The target is a DUF2493 domain-containing protein, possibly just one domain of it. The binder is a nanobody, and its site spans a helix face, strands and nearby loops.

Target sequence: MRILICAGRHYADTKKSRQVLDAYHRLRPVQVLIHGGNQFLGSDIEEWAREIGIDVVRYPPNWQRHGKQAERQRNHFMLTDSHPDVVIALPGGDDTSELVCQARASGISVLTVEN

Starting nanobody: EVQLVESGGGLVQPGGSLRLSCAASGFTISEYYSSWVRQAPGKGLEWIGTIKPSGGTKYNPSLKSLVTISRDNSKNTLYLQMNSLRAEDTATYYCAASLFGIPPDELDYYLYWGQGTTVTVSS

Predicted starting complex, target first:
Amino acid sequence: MRILICAGRHYADTKKSRQVLDAYHRLRPVQVLIHGGNQFLGSDIEEWAREIGIDVVRYPPNWQRHGKQAERQRNHFMLTDSHPDVVIALPGGDDTSELVCQARASGISVLTVEN
Amino acid sequence: EVQLVESGGGLVQPGGSLRLSCAASGFTISEYYSSWVRQAPGKGLEWIGTIKPSGGTKYNPSLKSLVTISRDNSKNTLYLQMNSLRAEDTATYYCAASLFGIPPDELDYYLYWGQGTTVTVSS
């Protein structure tokens, strides 16, 4: 499975995020982890992937080119370029909600997580 | 050693009511999205509703007025109350649990399933 993880910029529950990732991987083996470069989660979920040999693809926003539209433009490109089989949405704000909306509109399955 | 065990099924007359139970062991049910799903004979799986870890509930719009999902955290148990039962409600009823909110049309994402309890609505 190719999985896309998104969360709020300040979501920091690494125990919950690992529990979710482990549970999904057990249910459907993951080959590729896709994410947009969340500061607090980014290094921990990449470490999770490395520990079990999962490939990682990162899609950071281009603030210099797109300014305040950078996250929206990144979300569109990430969804179209990375070909995720599923989006796993951890708690987040407007950017996370926008990504989820785009994913659903594109027919991509979305699994939501509550804290 | 995770287990979900449904109970409370049986024969009931049309117009009757029934409460199904789902006892969880090996995990804390209040930490999971917990759902009831049914399968009528010769039909596919039909999502009934879900209770979130927060306690919020969401229901299949076609069943919303007939069913209520509740959870007793002290008993680690999920419940389904069904009212005004009809012959078309004859099915095997399953409880299922996940760490994720599962879309109604993607029920194979549930991590844990019970074995089901059969409800027959017949005169």

At the start, the nanobody's CDR3 covers target V20, A23, Y24, L27 and L111 and reaches target R28, while CDR1 and CDR2 meet target E114. Mutations always refer to the binder, and each step is compared with the reference, the best design so far. All structures and binding outcomes are modelled predictions, not measurements.

Q: What does P53Y + S54H + E106H do?

A: It ranks lower. In the reference, binder S54 hydrogen-bonds to target E114, with binder P53 close by, and binder E106 bonds to target S109. Larger rings may crowd CDR2, but the variant cannot be placed reliably.

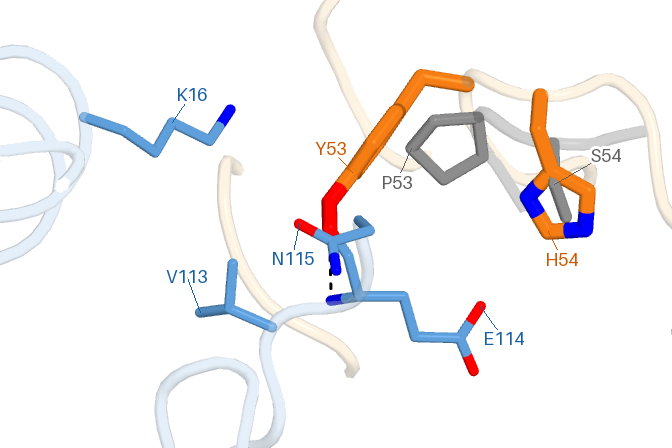
P53Y + S54H near target K16, V113, E114 and N115, with old side chains gray, new ones orange and target residues blue. Only one of the repeated predictions is pictured each time, with dashes for its possible hydrogen bonds; some don't hold up in repeat predictions, and the text doesn't count them.

Q: How does G101H + Y110F fare?

A: Predicted binding is reduced. Binder G101 normally pairs its backbone with that of target T112, and binder Y110 grazes target L27. The new pose is uncertain, so the cause stays open.

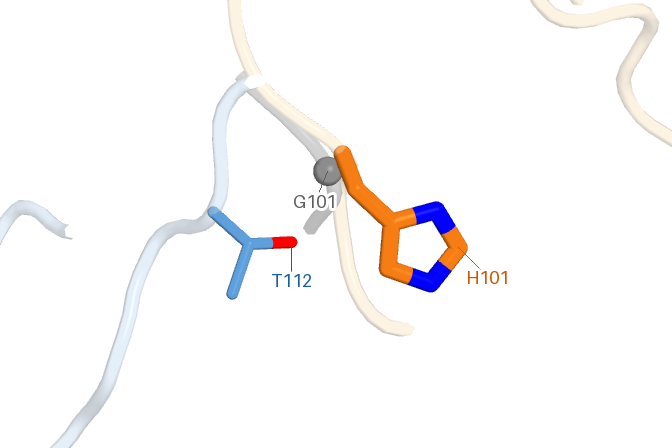
G101H beside target T112.

Q: What about Y33R + D108I?

A: The calculation disfavors it. The mutations remove a ring resting on target V113 and E114, and an acid paired with target R28. Either could matter, but there is no trustworthy pose to check.

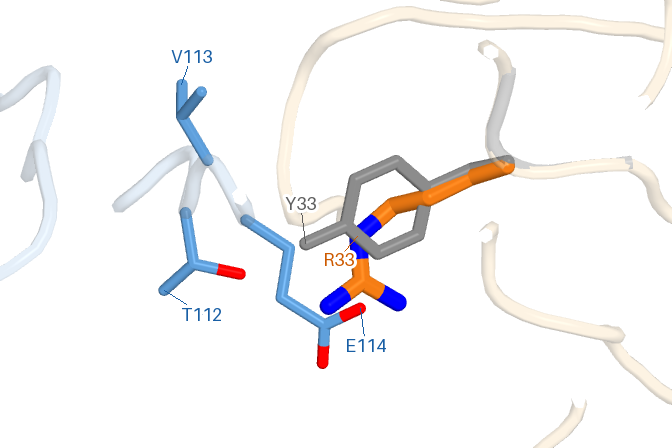
Y33R, laid onto the earlier pose, near target T112, V113 and E114.

Q: What comes of Y33F + L99I + E106H?

A: Predicted binding is essentially unchanged, and the reference stays. Binder F33 and H106 lack the earlier hydrogen bonds to target E114 and S109, while position 99 trades target Q19 for K16 and V20. Those bonds may be dispensable, or the new packing may offset their loss.

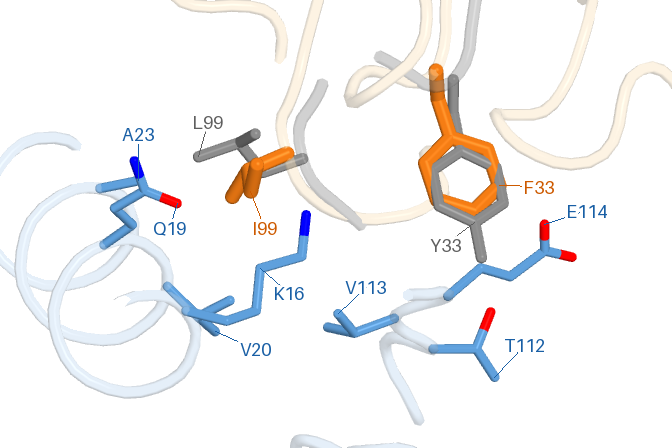
L99I + Y33F with target K16, Q19, V20 and E114.

Q: How does S34M + K52S + F100W compare?

A: It ranks far higher and becomes the reference. Binder W100 keeps phenylalanine's contacts with target V20, Y24 and L111 and adds A23, so the larger ring plausibly fills this hydrophobic patch better. Binder S52 hydrogen-bonds to target E114, where lysine only packed, and position 34 stays off the interface. Binder Y109 also gains target V86. No single mutation can take the credit.

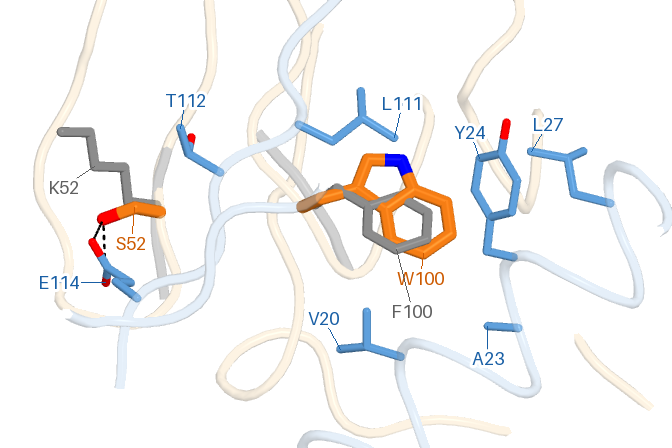
F100W + K52S with target V20, A23, Y24, L111 and E114.

Q: What happens with W100D?

A: Predicted binding is sharply reduced, and no dependable pose emerges. A small, charged side chain replaces the ring covering target V20, A23, Y24 and L111. Aspartate probably offers too little nonpolar surface and is costly to bury.

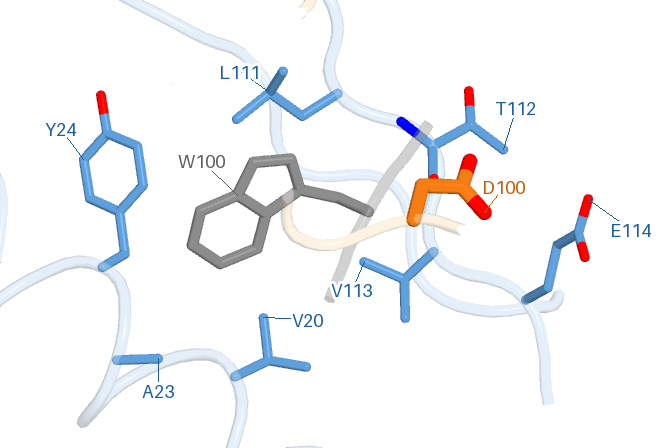
W100D among target V20, A23, Y24 and L111.

Q: Where does D108P + Y109D rank?

A: Far lower. Binder P108 loses both the salt bridge and the backbone hydrogen bond to target R28. Binder D109 forms its own bridge to that arginine but gives up tyrosine's packing against target Y24, V86, S109 and L111. The new charge pair apparently cannot repay these losses.

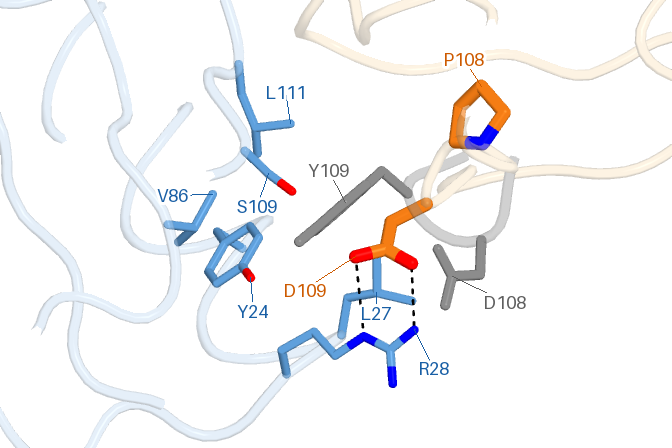
D108P + Y109D with target Y24, R28, V86 and L111.

Q: What does E31R do?

A: It ranks about level and is not kept. Either side chain only brushes target K16, which may be why reversing the charge matters so little.

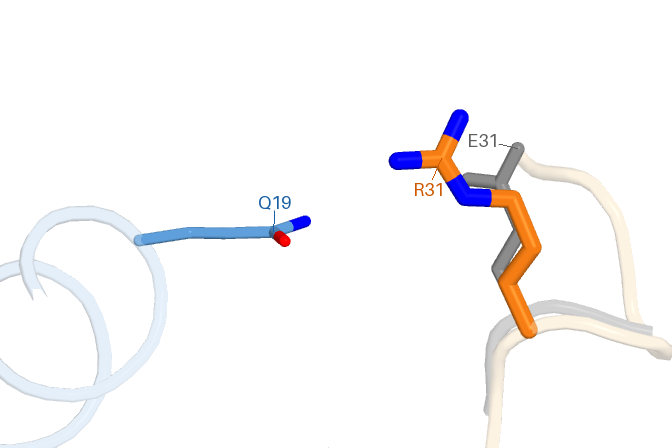
E31R near target Q19.

Q: How does W100F + G101N + Y109F fare?

A: It is strongly disfavored by the calculation. Binder F100 loses target A23, though it reaches I88 and V113, and binder N101 keeps the backbone bond to target T112. Without its hydroxyl, binder F109 cannot hydrogen-bond to target R28, and it also leaves target V86, S109 and L111. The two aromatic changes are the likelier causes.

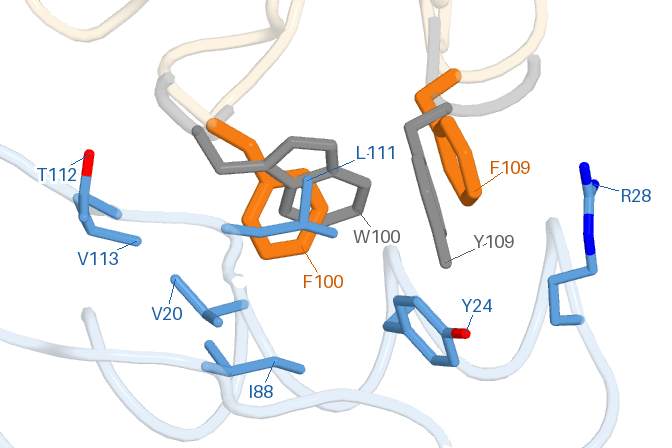
W100F + Y109F with target V20, Y24, R28, I88 and L111.

Q: What about G101N alone?

A: Predicted binding is improved, making this the reference. The backbone bond to target T112 persists and no new contact appears, so the contacts do not explain the gain. The result does support blaming the previous drop on the aromatic changes.

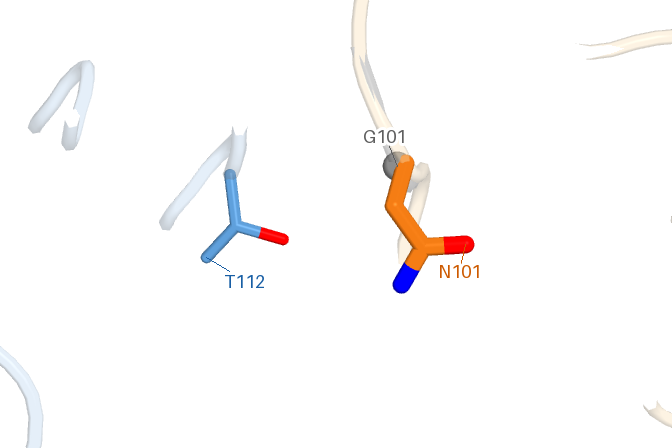
G101N beside target T112.

Q: What comes of Y32F + D108I?

A: It is inferior by the score. Binder position 32 loses a marginal contact with target Q19. Binder I108 keeps the backbone bond to target R28 but not the salt bridge, and binder Y109 loses its hold on that arginine. Bulky, branched isoleucine may be disturbing its neighbor.

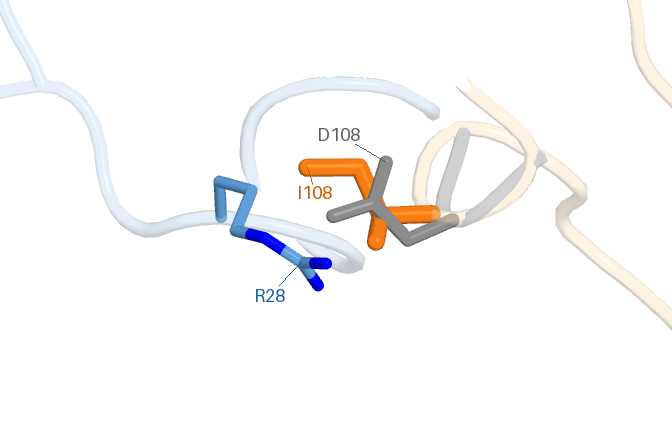
D108I beside target R28.

Q: How does I29F compare?

A: Predicted binding is about the same, so the reference stands. Neither side chain contacts the target consistently, and a new hydrogen bond from binder E31 to target Q19 brings no evident benefit.

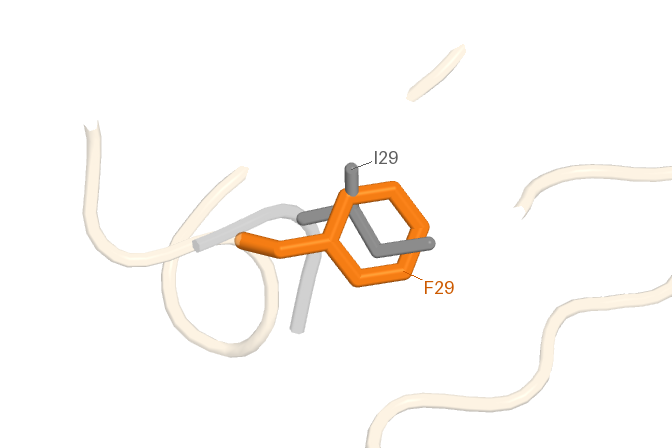
I29F, with no target residue close enough to draw.

Q: What happens with Y112R?

A: It ranks much lower. Binder Y112 only skims target R26 in the reference, and arginine finds no lasting partner. Binder L99 also loses target V20. These small changes hardly explain so large a drop; the tyrosine may help support CDR3's shape.

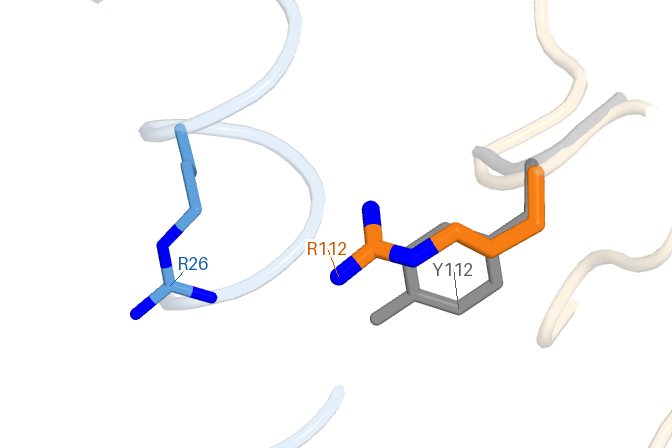
Y112R near target R26.

Q: What does S52V + N101S + Y109N do?

A: Predicted binding is greatly reduced. Binder V52 and S54 no longer hydrogen-bond to target E114. Binder N109 still bonds to target R28, but of tyrosine's packing partners it retains only target L111. Binder S101 preserves the backbone pairing. Weakening two parts of the interface together probably accounts for the result.

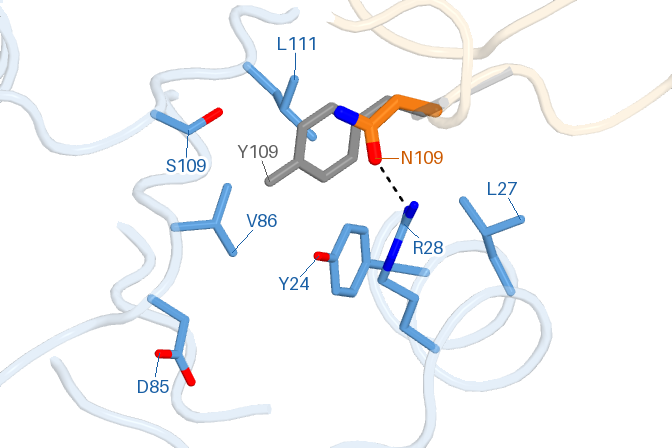
Y109N with target Y24, R28, V86, S109 and L111.

Q: Where does S54H + W100L rank?

A: Far below the reference. Binder H54 shifts from target E114 to N115. Binder L100 holds target V20 and L111 but misses A23 and Y24. Hydrophobicity alone may not replace a broad ring, though either mutation could contribute.

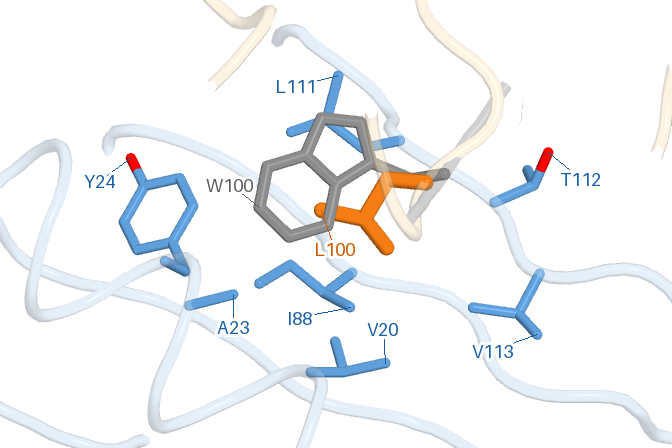
W100L among target V20, A23, Y24 and L111.

Q: How does Y33F + Y109R + L111F fare?

A: The calculation strongly disfavors it. Binder R109 hydrogen-bonds to target Y24 but loses most of the ring's packing and sits near target R28, where like charges probably repel. Binder F111 has looser contact than leucine with target A23 and L27, and binder F33 loses the bond to target E114's backbone.

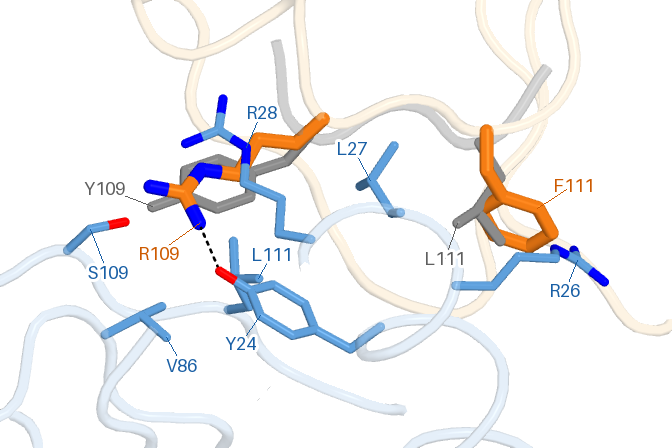
Y109R + L111F with target Y24, R26, L27 and R28.

Q: What about W100F + N101L?

A: It is far inferior by the score. Binder L101 maintains the backbone bond to target T112, but binder F100 again misses target A23, and binder Y109 loses target V86 and S109. This fits a preference for tryptophan, although losing asparagine may also cost.

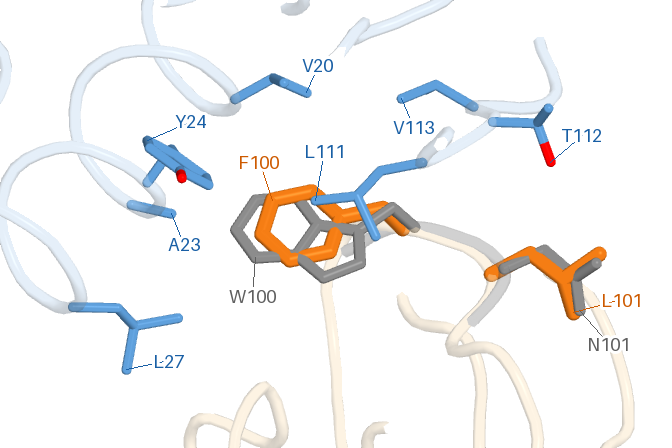
W100F + N101L with target V20, A23, Y24 and T112.

Q: What comes of I102V + D108G?

A: It ranks higher and becomes the reference. Binder V102 gives up a faint contact with target L111, and binder G108 keeps the backbone bond to target R28 without the salt bridge. The bridge therefore appears dispensable. Glycine may let the loop settle more easily, but no new contact explains the gain, and neither mutation is tested alone.

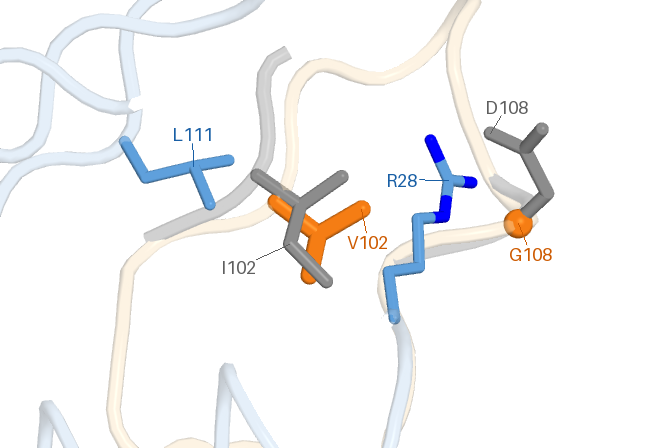
I102V + D108G near target R28 and L111.

The best design overall carries S34M + K52S + F100W + G101N + I102V + D108G. It ranks far above the start, and its interface is predicted with confidence.

Final nanobody: EVQLVESGGGLVQPGGSLRLSCAASGFTISEYYMSWVRQAPGKGLEWIGTISPSGGTKYNPSLKSLVTISRDNSKNTLYLQMNSLRAEDTATYYCAASLWNVPPDELGYYLYWGQGTTVTVSS

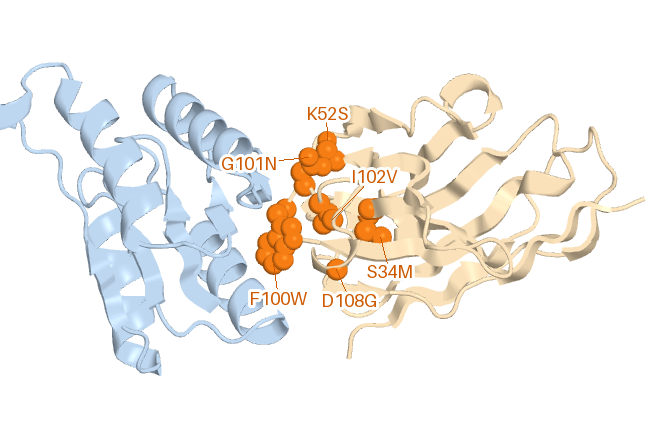
The final complex, with the target pale blue, the binder pale orange and side chains that differ from the start as orange spheres.

For this target, the predictions favor two aromatic anchors in CDR3. Tryptophan at binder position 100 covers target V20, A23, Y24 and L111. Tyrosine at binder position 109 spans target Y24, V86, S109 and L111 while hydrogen-bonding to R28. Binder leucines 99 and 111 extend the packing along the helix.

Around this core, the favored design uses hydrogen bonds: binder Y33 and the small serines 52 and 54 hold target E114, and binder position 101 pairs with the backbone of target T112, with asparagine preferred over glycine. At binder position 108, glycine's backbone bond to target R28 appears sufficient.

The predictions argue against smaller or charged replacements for either anchor, and against arginine in place of binder Y112. Bulky side chains at binder positions 54 and 108 also look unfavorable, although that evidence, like the evidence for position 109, comes only from combined mutations.